Side-chain changes in a minibinder directed at a Deinococcus sonorensis response regulator

The target was a response regulator from Deinococcus sonorensis, possibly a single domain of it: MLSAPDLLLVEDNNATGTLILSALSYVTPAPRCQIVPSGEAALSVLSAAEGPAQWPRLIVLDLILPGMSGFSLLRHLSDHPQLCRIPVVVLSVSHAEDDILASYKGYASSYLVKPHTFDDWVHMFQALLDFWLRTATLVPRRL

The starting binder had 89 residues: MSEEEEERERRAILEIQRLARRMNRIVAEAKNEDDLERLRRLYEEALRILRENLSPENYREMKSALESLYEYLEEMARRRVRRAREEAQ

Co-folded model of the target and the binder:
């Protein structure tokens, strides 16, 4: 049985996925990251896990996915009695998406605009992982 | 550490995660300086909870992580406030 990833990244764009993985390699300590291309793939991975010990500690969701799968994932996670405990960070392309996101604001731990520079990606992930992974270390994965 | 101390720390960590979610919601909706002040107050509340409930070693580690998160979130909130002013013009 493979150990749980630290971070599950939901991203269908190969260039963006490659950029994010590269930025994560500069984060200290570097997280184990699993990438899936859609909300459905994310739910499949989460459903296959044999319990909370095998769930990621953080989900990063790129809202620029074809169709409604990103919002559908947020909704499923928020409504799920156990998976709702996994923090979700939503990445958006611009602040213009704020009005669309209004109905989903309660489902995510954070809504952040994608950085424009590689250094800002590293800074963003370092801040997020310093907090969310460190709290997970002090609170074991269990119900 | 005793089981009672571990449980107290666990509850404190879960509470600051809840406060961090509230901080993130403020950032997502940030429009003005009042929102920045509310963000700061949640950060200070989270720090107090950590100081009162964690061992000195765990407090120092969590304080550092929370401070980094807050500095990042405050920067994002300020960018949203600035953009909101520009859109109102």
């Amino acid at each position: 049985m493979l150990s749980a990833p630290d971070l599950l990244l939901v991203e269908d764009n190969n260039a963006t996925g490659t950029l994010i993985l590269s930025a994560l390699s500069y984060v200290t300590p570097a997280p184990r990251c699993q990438i899936v291309p859609s909300g459905e793939a994310a739910l499949s991975v989460l459903s296959a896990a044999e319990g909370p010990a095998q769930w990621p500690r953080l989900i990063v969701l790129d809202l620029i996915l074809p169709g409604m799968s990103g919002f559908s994932l947020l909704r499923h996670l928020s409504d799920h009695p156990q998976l709702c405990r996994i923090p979700v960070v939503v990445l958006s392309v611009s602040h213009a998406e704020d009005d669309i996101l209004a109905s989903y604001k309660g489902y995510a731990s954070s809504y952040l605009v994608k950085p424009h520079t590689f250094d800002d990606w590293v800074h963003m992930f370092q801040a997020l992982l310093d907090f969310w992974l460190r709290t997970a270390t002090l609170v074991p994965r269990r119900l | 550490m005793s089981e009672e101390e571990e449980e107290r720390e666990r509850r404190a960590i879960l509470e600051i995660q809840r406060l961090a979610r509230r901080m993130n919601r403020i950032v997502a909706e940030a429009k003005n300086e009042d929102d920045l002040e509310r963000l700061r107050r949640l950060y200070e509340e989270a720090l107090r909870i950590l100081r009162e409930n964690l061992s000195p070693e765990n407090y120092r580690e969590m304080k550092s992580a929370l401070e980094s998160l807050y500095e990042y979130l405050e920067e994002m909130a300020r960018r949203r406030v600035r953009r909101a002013r520009e859109e109102a013009q």

All structures and outcomes described here were model predictions rather than experimental findings.

The site centred on a largely hydrophobic stretch of target helix bearing Phe131, Trp132, Thr135 and Leu138, with Met124, Ala127 and the strand around Ser110 nearby. The binder met it with its first helix, including Ile13, Gln17 and Ala20, and its third, including Met62, Leu66 and Tyr72. Each variant was made from the current lead, initially the starting design, and compared with it.

The first variant was R21G+R25Y+Y72A. Binder Arg21 had hydrogen-bonded to target Ser109 and rested on Trp132, Arg25 had grazed Lys105, and Tyr72 had covered Leu112, Met124 and Ala127. Predicted binding fell sharply. The new residues scarcely reached the target and the binder shifted, probably because two large supporting side chains had gone at once.

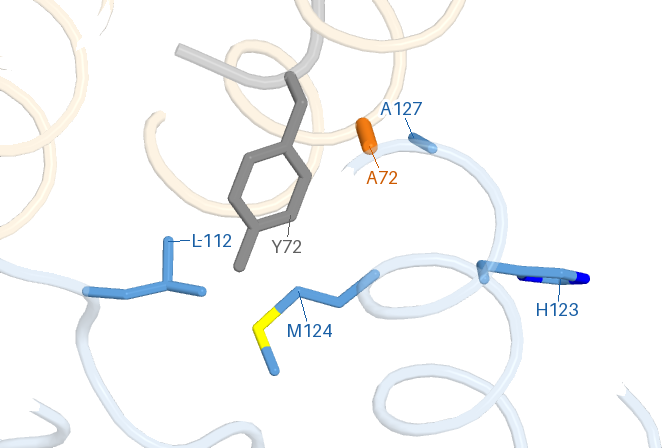
Y72A beside target Leu112, His123, Met124 and Ala127, with the old side chain gray, the new one orange and target residues blue. Only one of the repeated predictions is pictured each time, with dashes for its possible hydrogen bonds; the text goes by what most predictions agree on, which may be fewer bonds.

In R21Y+N24T+I26V+K31E, binder Arg21 and Asn24 had supplied hydrogen bonds to target Ser109 and Ser110, while Ile26 and Lys31 had no steady partners. The combination was likely a setback. Binder Tyr21 and Thr24 still lay against this region but formed no hydrogen bonds, suggesting that packing could not replace the polar pairing.

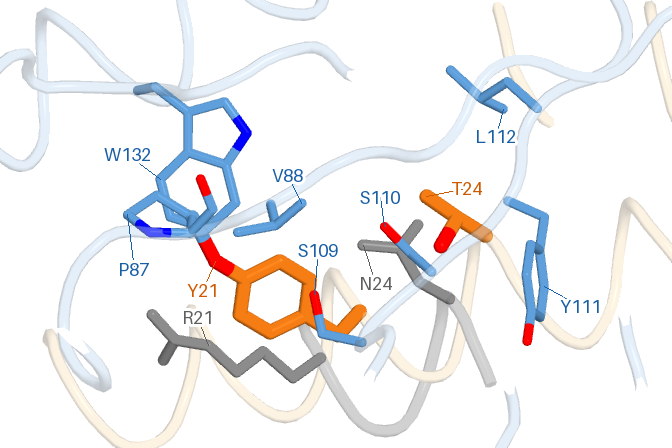
R21Y and N24T near target Ser109, Ser110 and Trp132.

N24S+R25K+A28I+M62L also altered binder Asn24 and Arg25, along with Ala28, which barely reached target Tyr111, and Met62, which lay across Phe131, Arg134, Thr135 and Leu138. Once these were introduced, the modelled interaction strengthened, and the variant became the current lead. Binder Ser24 kept the bond to target Ser110, Lys25 had no steady partner, Leu62 lost Phe131, and Ile28 settled on Tyr111. That added hydrophobic contact was a plausible, though unisolated, source of the gain.

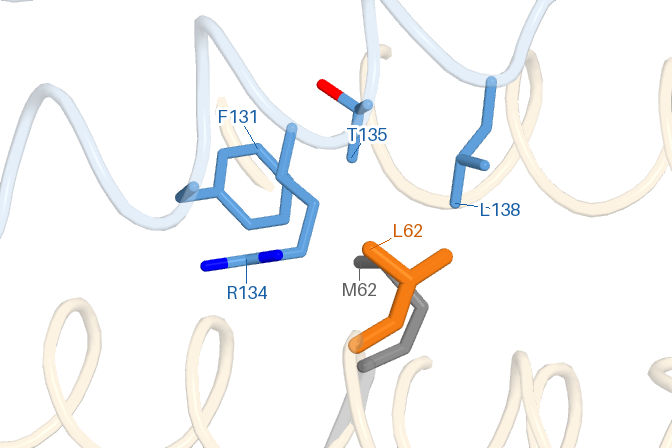
M62L against target Phe131, Arg134, Thr135 and Leu138.

S24W+L62N+A65H replaced binder Ser24 at target Ser110, Leu62 at Arg134, Thr135 and Leu138, and Ala65 at Asp130 and Phe131. The binding prediction was far weaker than for the current lead. Binder Trp24 spread along the target strand without a hydrogen bond, Asn62 made only glancing contact, and His65 left Phe131. Polar groups may have served this hydrophobic patch poorly, and the salt bridge from binder Glu61 to target Arg134 also disappeared.

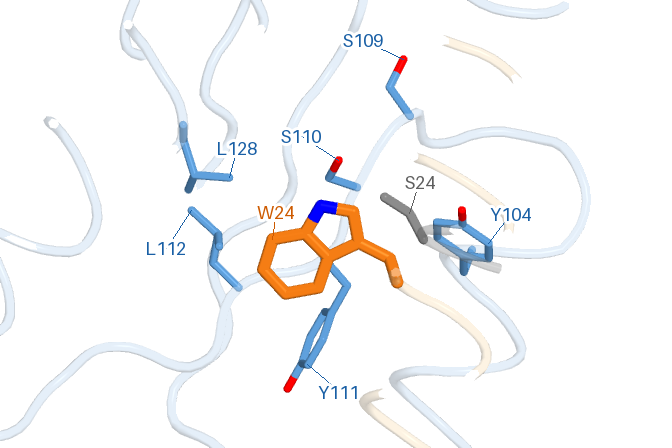
S24W beside target Ser110, Tyr111 and Leu112.

S24F+P56E+L62Q+Y72N changed binder Ser24 and Leu62 again, together with Pro56, which had no steady contact, and Tyr72, which covered target Leu112, His123, Met124 and Ala127. The model suggested that this greatly hindered recognition. The binder moved, its Phe24 left target Ser110, and Gln62 lost Arg134. Binder Asn72 hydrogen-bonded to target His123, apparently a poor exchange for the broad face of an aromatic ring.

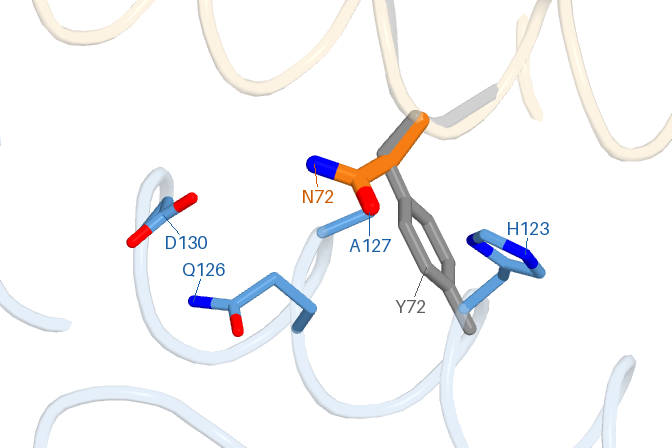
Y72N near target His123, Gln126, Ala127 and Asp130, with the old binder laid onto the new pose.

Before R10Q+S24T+L66Y, binder Arg10 touched target Pro140 near the like-charged Arg142, Ser24 bonded to Ser110, and Leu66 rested on Phe131. Computed binding dropped steeply. Binder Gln10 stayed on target Pro140, Thr24 bonded to the Ser109 backbone instead, and Tyr66 remained on Phe131. The contacts did not explain so large a loss, although the bulkier tyrosine may have crowded its surroundings.

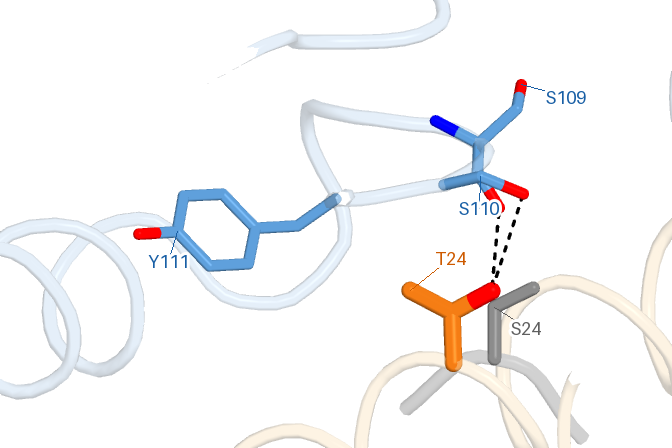
S24T beside target Ser109, Ser110 and Tyr111.

R10N+I28P+R83D involved binder Arg10 at target Pro140, Ile28 on Tyr111, and Arg83, which brushed His95. It was likely neutral, and the current lead was kept. Binder Asn10 and Pro28 only skimmed the target, and Asp83 had no steady contact. Either these positions mattered little, even position 28, or relief of the repulsion from target Arg142 offset the lost packing.

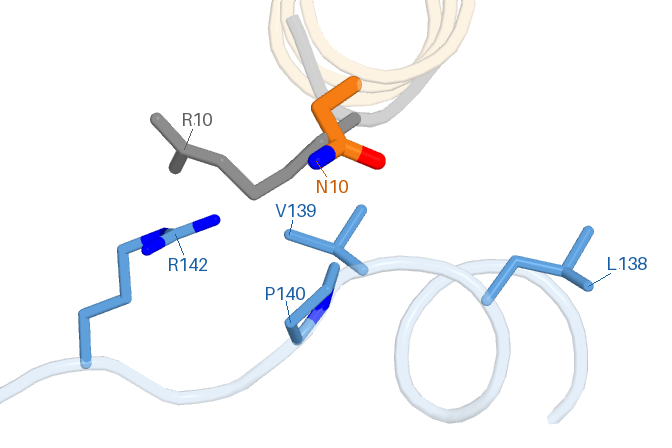
R10N near target Leu138, Val139, Pro140 and Arg142.

L14I+L62D+Y72E replaced binder Leu14 on target Val139, Leu62 beside Leu138, and Tyr72 over Met124 and Ala127. With these changes the predicted interaction weakened drastically. The binder could not be placed reliably, so no new contacts could be assigned. Carboxylates are costly to bury, and putting them at two largely nonpolar contacts was the probable cause.

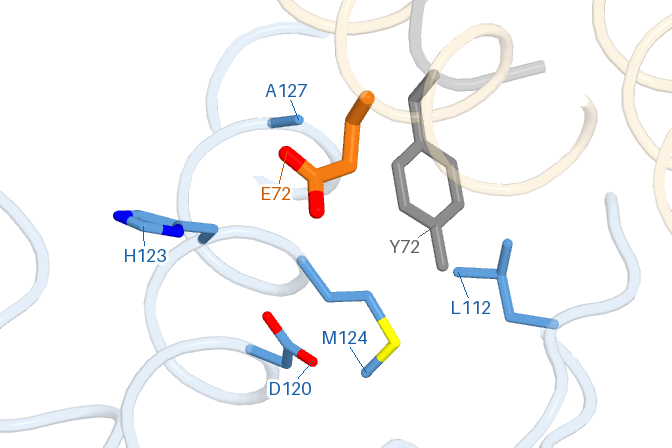
Y72E with target Leu112, Asp120, His123, Met124 and Ala127.

L14F+E61D+L62F+Y72K altered the same three residues and binder Glu61, the salt-bridge partner of target Arg134. The prediction was much poorer than for the current lead. Binder Phe14 moved to target Leu143, the shorter Asp61 lost the salt bridge, Phe62 kept the leucine's partners, and Lys72 retained only His123. The lost charge pair and thinner cover over target Met124 and Ala127 could both have contributed.

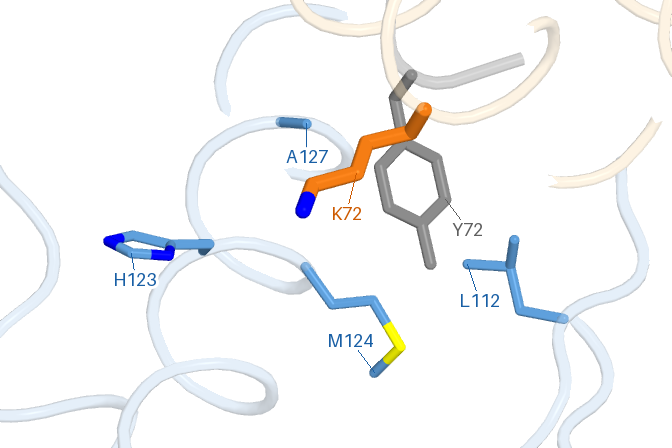
Y72K beside target Leu112, His123, Met124 and Ala127.

L14I+A20I+L62F changed binder Leu14 on target Val139, Ala20 against Phe131 and Trp132, and Leu62 beside Leu138. According to the model, recognition was severely impaired. Binder Ile14 lost steady contact, Ile20 kept only target Phe131, and Phe62 held the same neighbours as before. Hydrogen bonds from binder Gln17 and Arg21 vanished, as might happen if extra bulk held the first helix away.

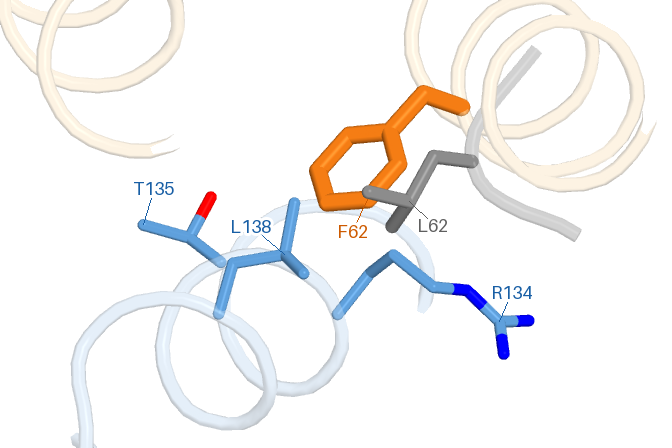
L62F against target Arg134, Thr135 and Leu138.

In R10L+I13L+Y72V+R83Y, binder Ile13 had touched target Thr135, Leu138 and Val139, Arg10 and Arg83 had sat at the margins by Pro140 and His95, and Tyr72 had spanned Leu112 to Ala127. Predicted binding declined. Binder Leu10 reached target Val139, but Leu13 lost Thr135, Val72 lost Leu112, and Tyr83 found no steady partner. Valine preserved most of the tyrosine's nonpolar contacts, perhaps explaining a milder loss than with other replacements there.

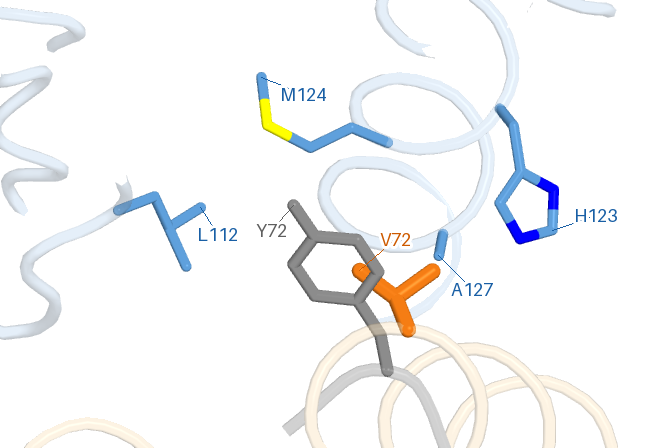
Y72V beside target Leu112, His123, Met124 and Ala127.

E7D+A20V+L62S replaced binder Glu7, which had no steady contact, Ala20 at target Phe131 and Trp132, and Leu62 at Arg134, Thr135 and Leu138. It likely made little difference, and the current lead stayed. Binder Val20 kept only target Phe131, Ser62 barely met Leu138, and the Glu61 salt bridge was lost. New contacts from binder Ser68 to target Asp130 and Leu69 to Ala127 may have compensated. Neither a large residue at 62 nor that salt bridge appeared indispensable.

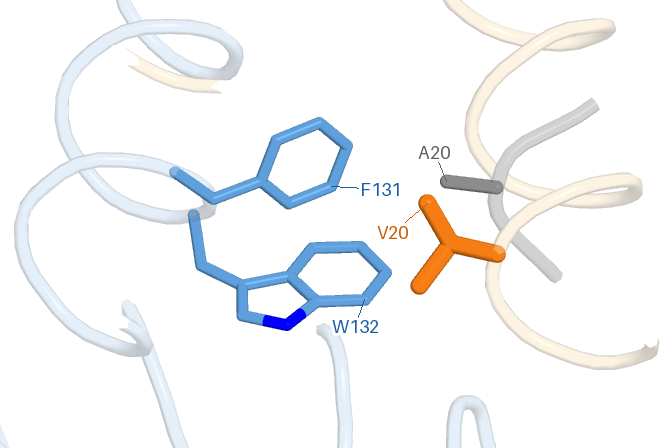
A20V against target Phe131 and Trp132.

S68W+L69I+M76V lay wholly in the third helix, where binder Ser68 grazed target Ala127 and Asp130, Leu69 rested on Phe131, and Met76 brushed Leu112. Once it was introduced, the computed interaction became far weaker. Binder Ile69 touched target Ala127 and Phe131, and Val76 remained marginal. Binder Trp68 covered target His123, Met124 and Ala127 while Tyr72 lost Ala127, suggesting that the two rings competed for one surface.

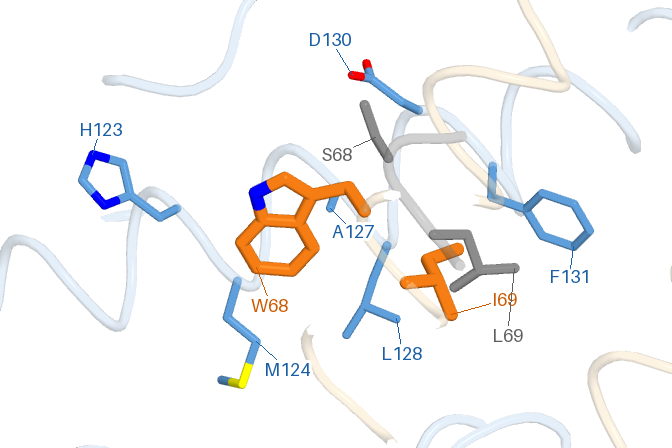
L69I and S68W near target His123, Met124, Ala127 and Phe131.

Before Q17R+E29L+A65V, binder Gln17 lay on target Trp132 and hydrogen-bonded to Thr135, Glu29 paired with Lys105, and Ala65 touched Asp130 and Phe131. Predicted binding improved, making this the current lead. Binder Arg17 kept the bond to target Thr135, added one to the Trp132 backbone, and reached Pro87 and Ala136. Binder Leu29 exchanged its salt bridge for packing on target Glu97 and Ile100, Val65 sat on Phe131, and Arg21 switched to the backbones of Tyr104 and Ala108. The wider footprint probably helped, though no single change could be credited.

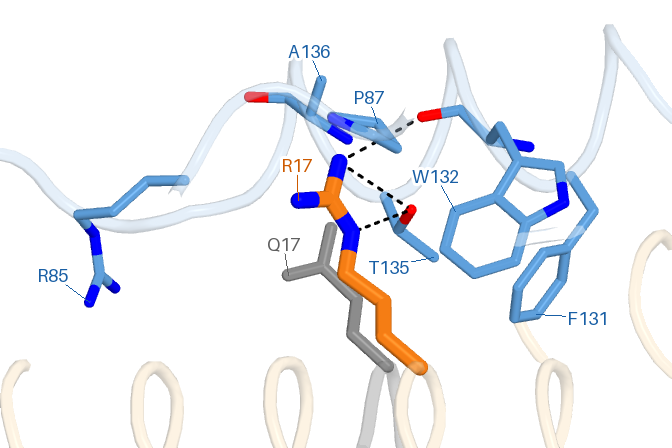
Q17R among target Pro87, Trp132, Thr135 and Ala136.

E7D+S24H+I28M+L62R altered binder Glu7, now paired with target Arg142, Ser24 on Ser110, Ile28 on Ile100 and Tyr111, and Leu62 on Arg134 and Leu138. The model indicated much poorer recognition. Binder His24 bonded to target Ser110 and Met28 kept both partners, but Asp7 lost its salt bridge. Binder Arg62 bonded to the target Thr135 backbone while Arg17 lost its hydrogen bonds, so the two arginines may have interfered with each other.

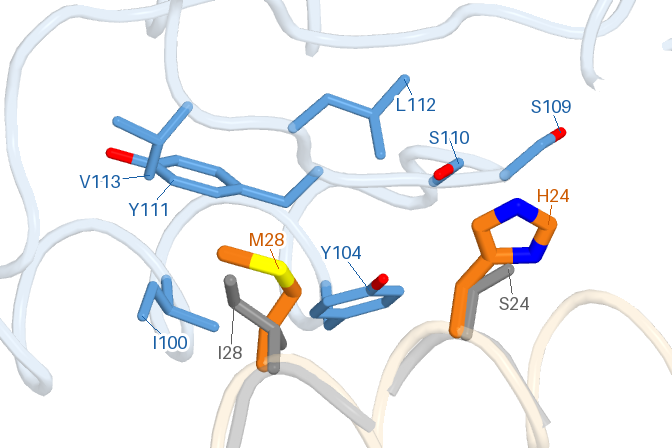
S24H and I28M near target Ile100, Ser110 and Tyr111.

R10Y+R21V+L29Y replaced binder Arg10 at target Val139 and Arg142, Arg21 with its backbone bonds to Tyr104 and Ala108, and Leu29 at Glu97 and Ile100. Computed binding went down. Binder Tyr10 stayed on target Val139, Tyr29 moved to Asp98 and Leu101, and Val21 touched only Ser109. Valine cannot donate side-chain hydrogen bonds, and binder Lys25 also lost target Tyr104, so this edge had probably loosened.

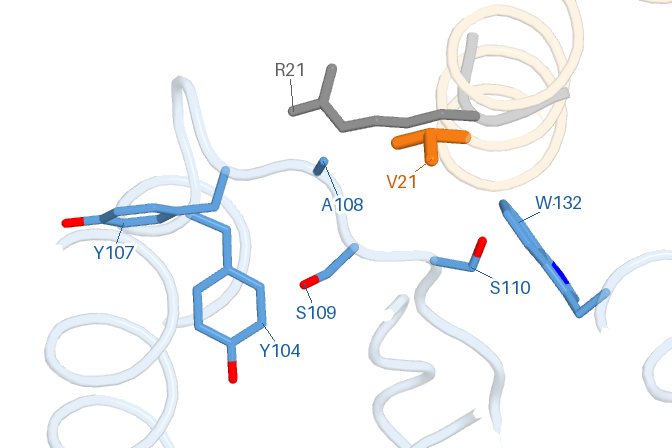
R21V near target Tyr104, Tyr107, Ala108 and Ser109.

L62M+S64R+S68G changed binder Leu62 on target Arg134 and Leu138, Ser64, which had no steady partner, and Ser68, which grazed Ala127. It was likely an improvement and became the current lead. The restored binder Met62 reached target Phe131 and Thr135 as well, Gly68 still barely met Ala127, and Arg79 paired with Asp120. Flexible methionine may have filled the patch better, whereas binder Arg64, close to the like-charged target Arg134, offered no evident benefit.

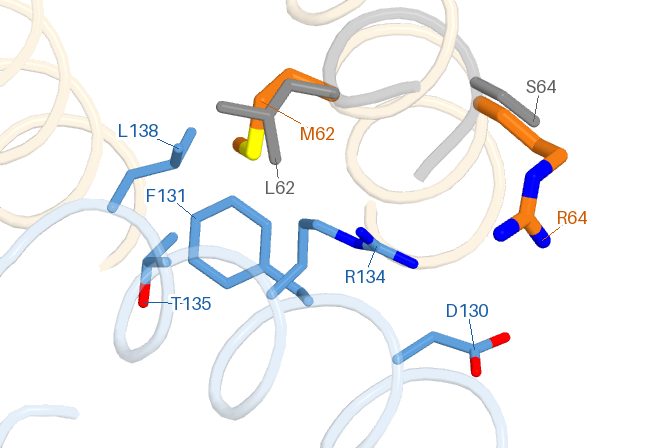
L62M and S64R near target Phe131, Arg134, Thr135 and Leu138.

This design was the best overall, with a confidently modelled interface and much stronger predicted binding than the start. It carried Q17R+N24S+R25K+A28I+E29L+S64R+A65V+S68G and had the sequence: MSEEEEERERRAILEIRRLARRMSKIVILAKNEDDLERLRRLYEEALRILRENLSPENYREMKRVLEGLYEYLEEMARRRVRRAREEAQ

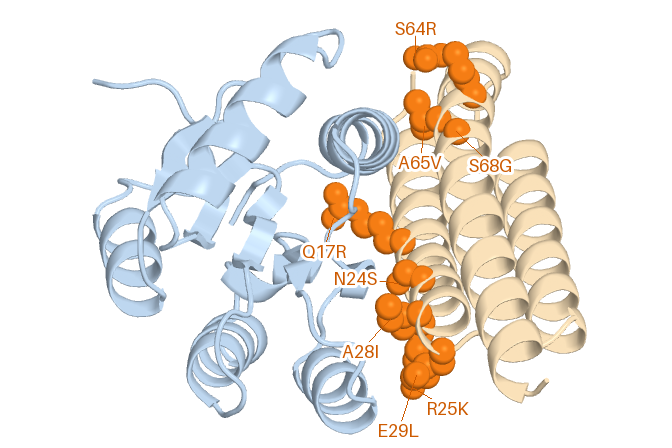
The final complex, with the target pale blue, the binder pale orange and side chains differing from the start as orange spheres.

Because changes always came in groups, preferences at single positions remained inferences. The predictions favored a nonpolar core around target Phe131, Trp132 and Leu138, supplied by binder Ile13, Ile16, Ala20, Met62, Val65, Leu66 and Leu69, with Tyr72 covering target Met124 and Ala127. Around this core they favored long hydrogen-bond donors, binder Arg17 at target Thr135 and Arg21 at the Tyr104 and Ala108 backbones. They also favored a small polar Ser24 beside target Ser109 and Ser110, and aliphatic residues at binder positions 28 and 29 near target Ile100.

Every variant that replaced binder Arg21 or Tyr72 had weaker predicted binding. The predictions also argued against rings or threonine at binder position 24, large aromatics at 66 and 68, and charged or aromatic residues at 62, where methionine or leucine fitted best and serine was tolerated.